Side-chain recognition between a nanobody and a bacterial DUF559 protein

The target was a bacterial DUF559 domain-containing protein: MRYRRIRGTTPEIEAAARRLRANLTPAEATLWEALKGKQLDGFKFRCQHPVEQFILDFYCPSYKLVVEIDGEIHRDRQEYDQARTEKLETLGYRVIRFSNDEVIHNLGDVLERIRAQLRSP

The starting nanobody, numbered sequentially along its chain, was: QVQLVESGGGLVQPGGSLRLSCAASGSTFSVYSYGWYRQAPGEQRESVASMFNDGVTLYADSVKGRFTISRDNAKNTVALQMNSLKPEDTAVYYCHAFDIANRIFTYYWGQGTQVTVSS

The predicted pose of the binder on its target:
């Protein structure tokens, strides 16, 4: 109940995820166009995927790989992003992060770095 | 951090009405989204109604047309008008706040108020 682990999501998180999918940032849209439809080596990715109390930017279930695009860079955001990564890693997910600039201007490198995660056991 | 206090619960006959109120304090009220969950003995908390900070509402199918969520930004309160109450609505009702404007998705809960619908 309030003391037990919640599996699945809440209606509020599901609604938030739908709203995020309808309004991707330019970097999110750029990366999603390259990942959707199993385009990256046949692996399925999900976009704005809810897990527990989180909404993940991109998620590959086969490897429990989370790909996150960081927004504005300032101190408070870095602390939040680190705490988020630590929580997800505690739950058994692998997390790789990229900046908006990397995705927009160096997409090929971003995709190769994602591939490297998918090749790791 | 937001603090929430519910009121308005009680005993009511089937077909009756109750209005629950939730007073919020401690943080900027308009930044948060708010809602109501309920929990019957031995069951998980379930969503009843929610209102995002932009005014979009969600209702559980079991309460649509009977319950109405509203908020008063001037008074920092959220209300749940419950009409046509049924015995199945018997539960502890919890006000909650959640923040979806930041990338951290966190719930804050009140202590709950008992609603009992009994003939």
């Amino acid at each position: 109940m309030r003391y037990r682990r919640i599996r699945g999501t809440t209606p509020e998180i599901e609604a938030a995820a739908r709203r995020l999918r309808a309004n991707l940032t330019p970097a999110e849209a750029t990366l999603w166009e390259a990942l959707k439809g199993k385009q990256l080596d046949g692996f399925k990715f999900r976009c704005q995927h809810p897990v527990e109390q989180f909404i993940l930017d991109f998620y590959c279930p086969s490897y429990k790989l989370v790909v996150e695009i960081d927004g504005e860079i300032h101190r408070d955001r870095q602390e939040y992003d680190q705490a988020r990564t630590e929580k997800l890693e505690t739950l058994g997910y692998r997390v790789i992060r990229f900046s908006n600039d990397e995705v927009i201007h160096n997409l090929g490198d971003v995709l190769e770095r994602i591939r490297a995660q998918l090749r790791s056991p | 951090q937001v603090q929430l206090v519910e009121s308005g619960g009680g005993l009511v006959q089937p077909g009756g009405s109750l209005r629950l109120s939730c007073a919020a304090s401690g943080s900027t009220f308009s930044v948060y989204s708010y809602g109501w969950y309920r929990q019957a003995p031995g069951e998980q908390r379930e969503s009843v109604a929610s209102m995002f900070n932009d005014g979009v509402t969600l209702y559980a199918d079991s309460v649509k047309g009977r319950f109405t969520i509203s908020r008063d930004n001037a008074k920092n309160t959220v209300a749940l008008q419950m009409n046509s109450l049924k015995p199945e609505d018997t539960a502890v009702y919890y006000c909650h706040a959640f923040d979806i404007a930041n990338r951290i998705f966190t719930y804050y809960w009140g202590q709950g108020t008992q609603v009992t619908v009994s003939s």

All structures and outcomes here were computed rather than measured, so every statement about binding is a prediction from a modeled interface.

With the swap of Arg103 to Lys in the binder's CDR3, predicted binding rose, and the variant became the incumbent, the best design so far. The arginine had sat near a like charge, the target's Arg77. The lysine formed salt bridges with the target's Glu28 and Asp57, hydrogen-bonded to Gln48 and lay against Leu20 and Ile55, while its backbone bonded to Arg84 and the backbone of Ile55. Since both side chains are positive, the gain probably came from the slimmer lysine settling into an acidic site.

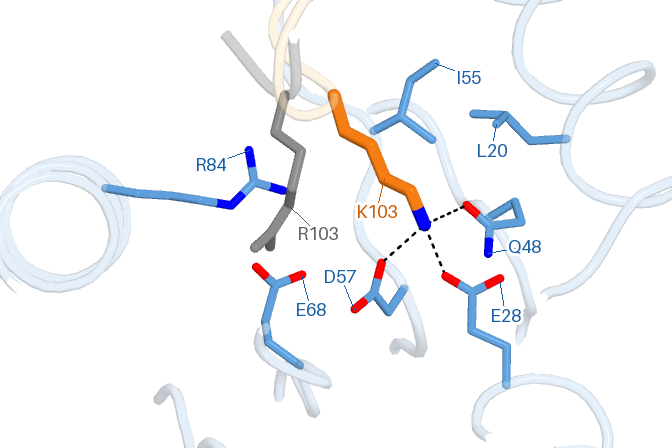
Arg103 to Lys, with the old side chain in gray, the new one in orange and target residues, including Glu28, Gln48, Ile55 and Asp57, in blue. These views use one predicted model apiece and draw its polar contacts as dashes; the text counts only contacts that most of the models share.

Swapping Phe105 to Ile, also in CDR3, seemed to leave modeled affinity far higher, and this swap was carried forward too. Both residues rested against the target's Glu12, Ile13 and Gln53 and made a backbone-to-backbone hydrogen bond with Gln53. The binder's Ile104 gained contact with Gln53, while its Leu58 lost touch with Glu12. A smaller, branched hydrophobe may have seated the loop better, though the contacts hardly explained so large a gain.

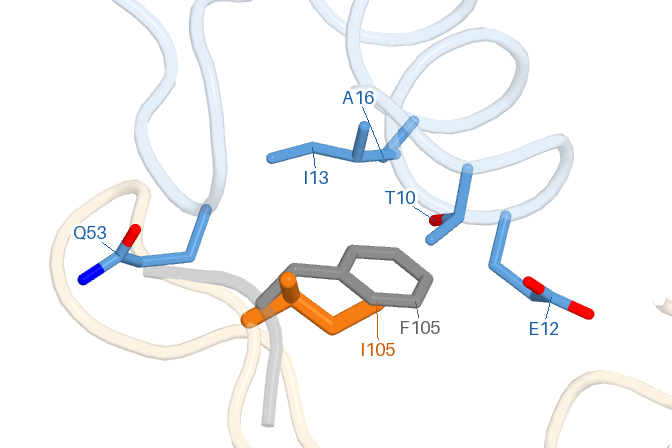
Phe105 to Ile, beside the target's Glu12, Ile13 and Gln53.

The reading on Phe52 to Trp, in CDR2, was probably no real difference in predicted affinity, and the incumbent stood. The larger ring kept the target's Glu12, Ala15 and Arg19 and added Ala16 on the same helix. However, the binder's Ser47 and Ser50 lost their hydrogen bonds to Glu12, and its Leu58 left Pro11. These losses may have canceled the added packing.

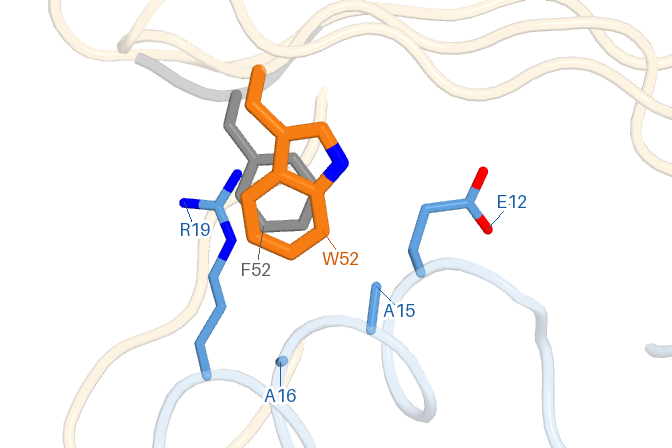
Phe52 to Trp, with the target's Glu12, Ala15, Ala16 and Arg19.

In silico, Tyr107 to Gln in CDR3 lowered affinity sharply, and the swap was dropped. The tyrosine had hydrogen-bonded to the target's Thr10 and Glu12 and leaned on Thr10, whereas glutamine held no lasting contact. The binder's Ile100 picked up Ile55, but its Leu58, Ile104 and Ile105 each lost a partner. Glutamine can hydrogen-bond too, so what it lacked was probably reach.

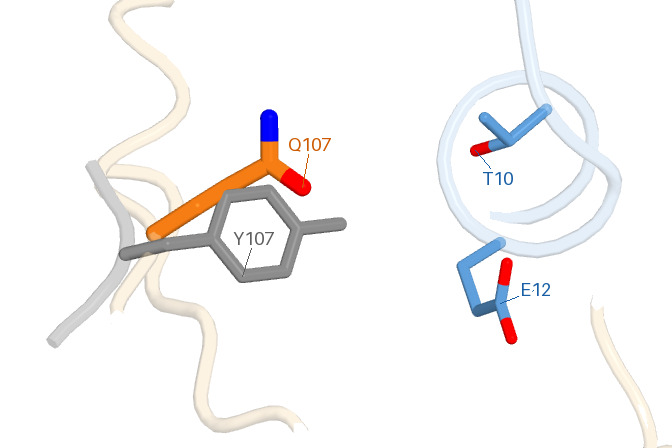
Tyr107 to Gln, near the target's Thr10 and Glu12.

With His96 to Asn and Ile104 to Arg both in place in CDR3, computed binding rose, and the pair entered the incumbent. The histidine had only grazed the target's Glu12, and asparagine made no consistent contact. Arg104 lay against the target's Gln53, Phe54 and Tyr80 just as isoleucine had, a role that suits arginine's long stem and flat head. The contacts did not account for the gain, and neither swap could be credited alone.

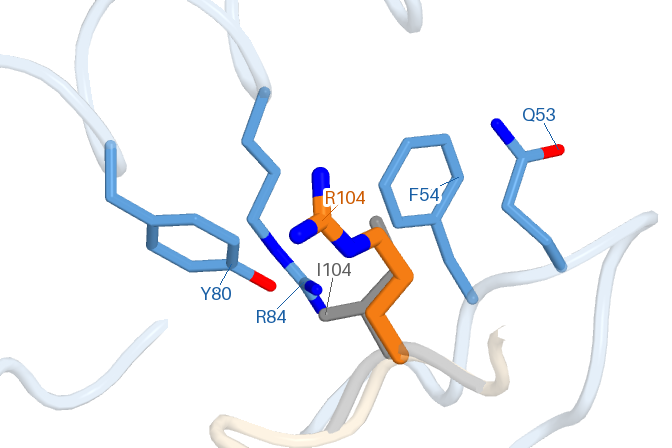
Ile104 to Arg, among the target's Gln53, Phe54, Tyr80 and Arg84.

The next step combined Phe52 to Trp with Phe98 to Asn in CDR3, and appeared to leave predicted affinity far lower. The variant had no reliable placement on the target and was discarded. Both phenylalanines had rested against the target's Glu12. Because Trp52 alone had been tolerated in an earlier incumbent, suspicion fell on the loss of the ring at 98, although the combination could also have been responsible.

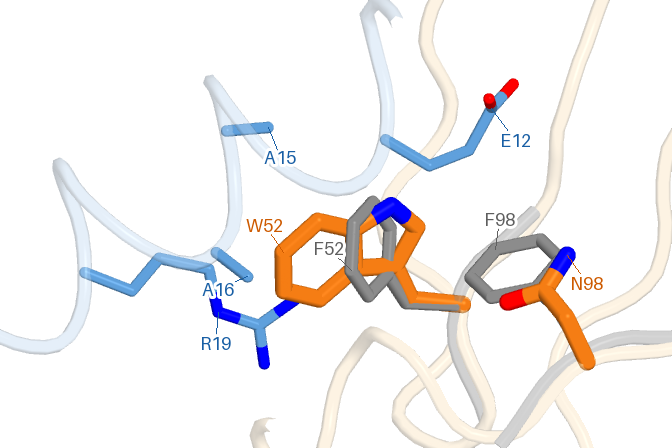
Phe52 to Trp and Phe98 to Asn, laid onto the earlier design's pose beside the target's Glu12, Ala15, Ala16 and Arg19.

For Leu58 to His in CDR2, together with Phe98 to Arg, the forecast was a large loss in affinity, and the incumbent remained. No dependable binding arrangement emerged. Leucine had covered the target's nonpolar Pro11 and Ala15, which offer little to a polar histidine. An arginine at 98 might have paired with the target's Glu12, but that possibility did not rescue the design. The two swaps' effects could not be separated.

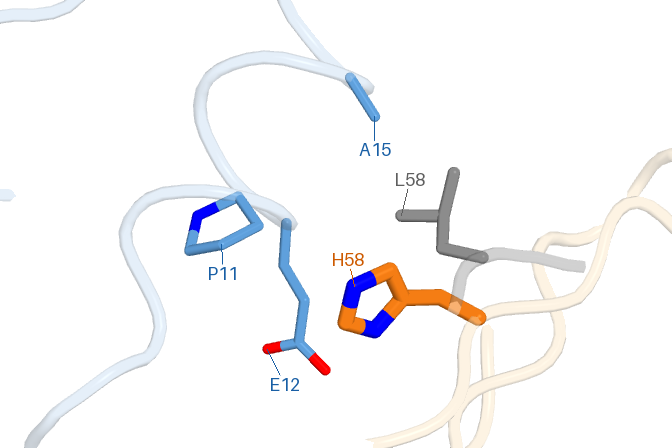
Leu58 to His, with the target's Pro11, Glu12 and Ala15.

In the model, Tyr107 to Arg did not appreciably alter affinity, so tyrosine stayed. Arginine kept a hydrogen bond to the target's Thr10, formed a salt bridge with Glu12 and touched Ile6. Meanwhile the binder's Ser47 lost its bond to Glu12, and its Leu58 and Ile105 gave up some packing. Set beside glutamine, this suggested that a long hydrogen-bond donor could serve here without being aromatic.

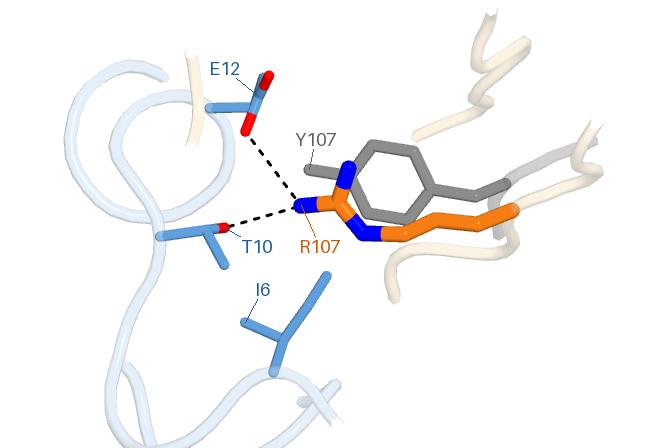
Tyr107 to Arg, near the target's Ile6, Thr10 and Glu12.

With Lys103 to Gly and Tyr107 to Asp in place, predicted binding fell steeply, and neither was kept. The complex could no longer be modeled with confidence. Glycine removed the side chain that had bridged the target's Glu28 and Asp57, while aspartate put a short, negative group where tyrosine had bonded to the target's acidic Glu12. Either change could plausibly have done the damage.

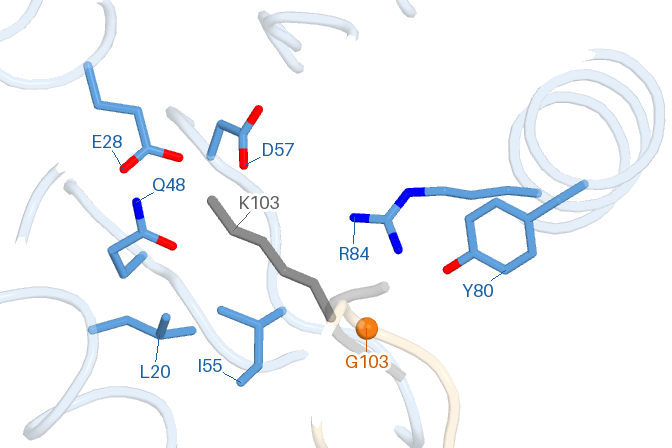
Lys103 to Gly, laid onto the earlier design's pose among the target's Glu28, Gln48, Ile55 and Asp57.

The swap of Ile105 to Lys seemed to leave computed affinity far lower, and it was set aside. The variant found no convincing position on the target. Isoleucine had nestled against the target's Glu12, Ile13 and Gln53, and a charge in that spot was probably costly to bury. Having a glutamate nearby was apparently not enough to make lysine welcome.

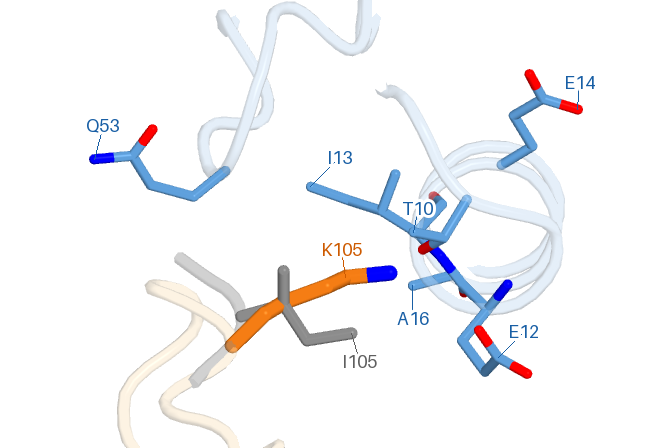
Ile105 to Lys, laid onto the earlier design's pose near the target's Glu12, Ile13 and Gln53.

The verdict on Leu58 to Ile was probably no real change in modeled affinity, and leucine was retained. Isoleucine still met the target's Pro11 but no longer reached Ala15. The two side chains match in size and hydrophobic character, and the Ala15 contact seemed dispensable.

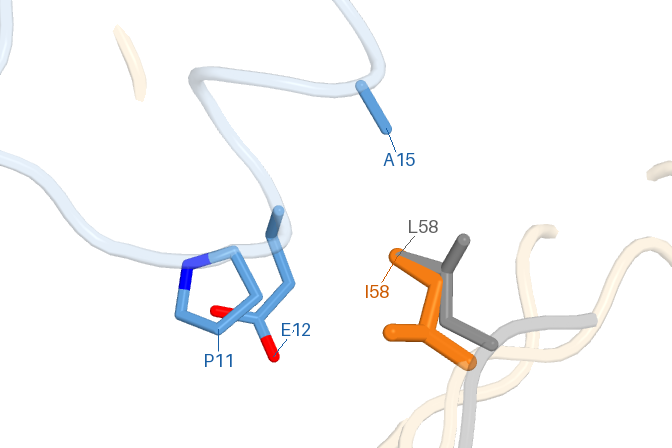
Leu58 to Ile, beside the target's Pro11, Glu12 and Ala15.

By calculation, Asp54 to Asn in CDR2 left affinity about where it was, and the incumbent held. Aspartate had formed a salt bridge with the target's Arg19, which the neutral amide only brushed. The bridge apparently contributed little, as often happens when water competes for both charges.

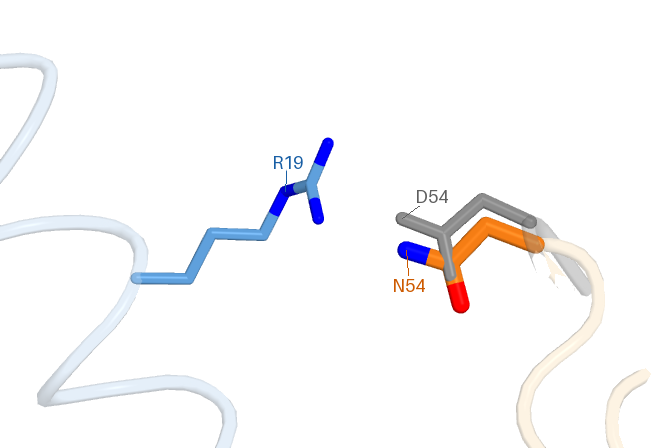
Asp54 to Asn, with the target's Arg19.

With Ile100 to Tyr in CDR3, predicted binding stayed level, and the swap was not adopted. Isoleucine had touched the target's Ala16. Tyrosine kept that contact, extended to Leu20 and hydrogen-bonded to Arg19, while the binder's Tyr107 gained packing against Glu12. There was evidently room for a ring, but the contacts did not reveal why these additions brought no benefit.

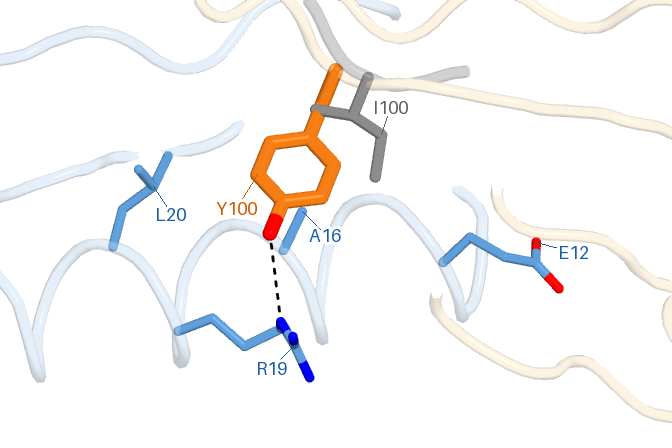
Ile100 to Tyr, near the target's Ala16, Arg19 and Leu20.

Pairing Arg104 to Val with Ile105 to Asp appeared to leave modeled affinity far lower, and the incumbent was unchanged. No trustworthy complex was obtained. Valine offered less surface to the target's Gln53, Phe54 and Tyr80, and aspartate brought a negative charge beside its Ile13 and Glu12. The earlier lysine result made charge at 105 a likely cause, but this step did not isolate it.

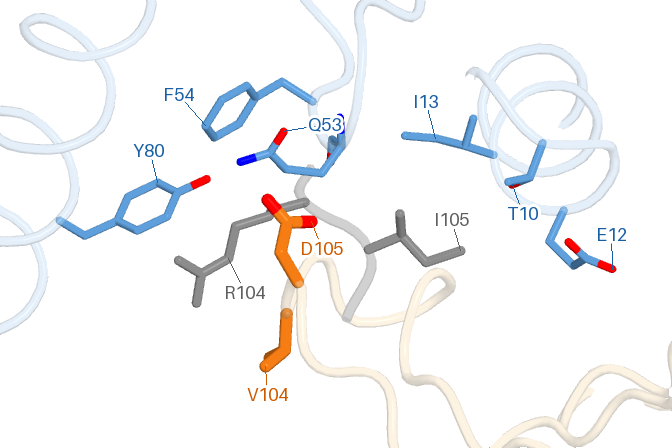
Arg104 to Val and Ile105 to Asp, laid onto the earlier design's pose with the target's Glu12, Ile13, Gln53, Phe54 and Tyr80.

The prediction for Tyr107 to Asn was a loss in affinity, so tyrosine again stayed. Asparagine sustained neither the bonds to the target's Thr10 and Glu12 nor any other contact, and the binder's Ile105 slipped off Glu12. Like glutamine, it was probably too short. The contacts left it unclear why the shorter amide cost less, and the two were made in different incumbents.

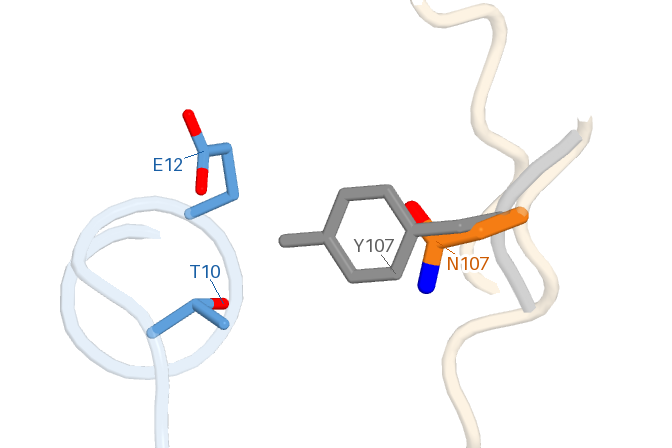
Tyr107 to Asn, near the target's Thr10 and Glu12.

In silico, Phe52 to Tyr with Ile100 to Trp lowered affinity greatly, and both were dropped. Tyr52 still touched the target's Glu12 and hydrogen-bonded to its backbone, but lost Ala15 and Arg19. Trp100 spread across the target's Ile13, Ala16 and Ile55, and the binder's Trp109 reached Tyr3. The binder's Ser47 and Ile105, however, lost their hold on Glu12. The added bulk may have disturbed the fit around the helix, though neither swap could be singled out.

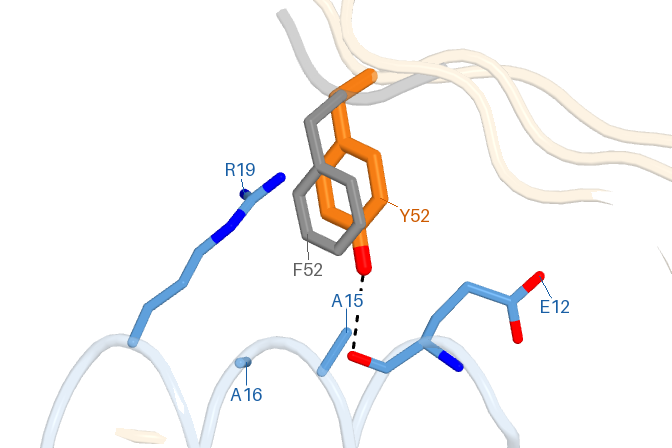
Phe52 to Tyr, beside the target's Glu12, Ala15, Ala16 and Arg19.

The best design overall carried His96 to Asn, Arg103 to Lys, Ile104 to Arg and Phe105 to Ile. It was predicted to bind far better than the starting nanobody, with a confidently modeled interface.

Its sequence was: QVQLVESGGGLVQPGGSLRLSCAASGSTFSVYSYGWYRQAPGEQRESVASMFNDGVTLYADSVKGRFTISRDNAKNTVALQMNSLKPEDTAVYYCNAFDIANKRITYYWGQGTQVTVSS

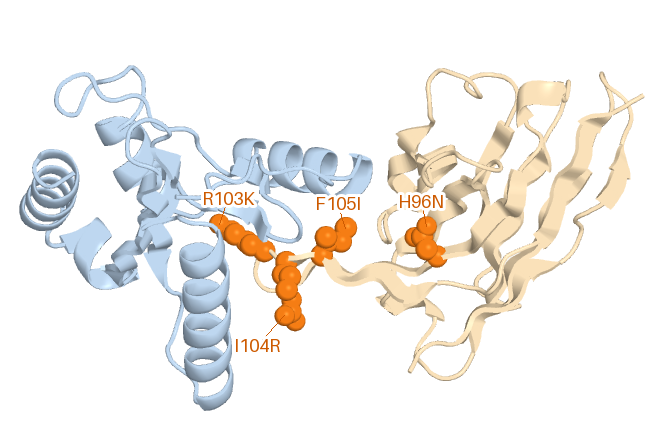
The whole final complex, with the target in pale blue, the binder in pale orange and the side chains that differ from the start as orange spheres.

The predictions favored a binder that enclosed the target's Glu12, with hydrogen bonds from Tyr37, Ser47, Ser50 and Tyr107 and packing from Phe52, Phe98 and Ile105. They also favored a CDR3 lying along the strand that holds the target's Phe54 and Ile55, with Lys103 reaching Glu28 and Asp57, Arg104 resting on Phe54 and Tyr80, and Asn102 bonding to Arg77 and Tyr80. Binder position 105 did best with a compact hydrophobe, and 107 with a long donor, tyrosine or arginine. There was more latitude elsewhere: taken singly, Trp52, Asn54, Ile58 and Tyr100 changed little.

The predictions argued against charge at 105 and shorter polar residues at 107. Less certainly, since the evidence came from paired swaps, they also argued against replacing Phe98 with a polar residue, removing the Lys103 side chain or enlarging 52 and 100 together.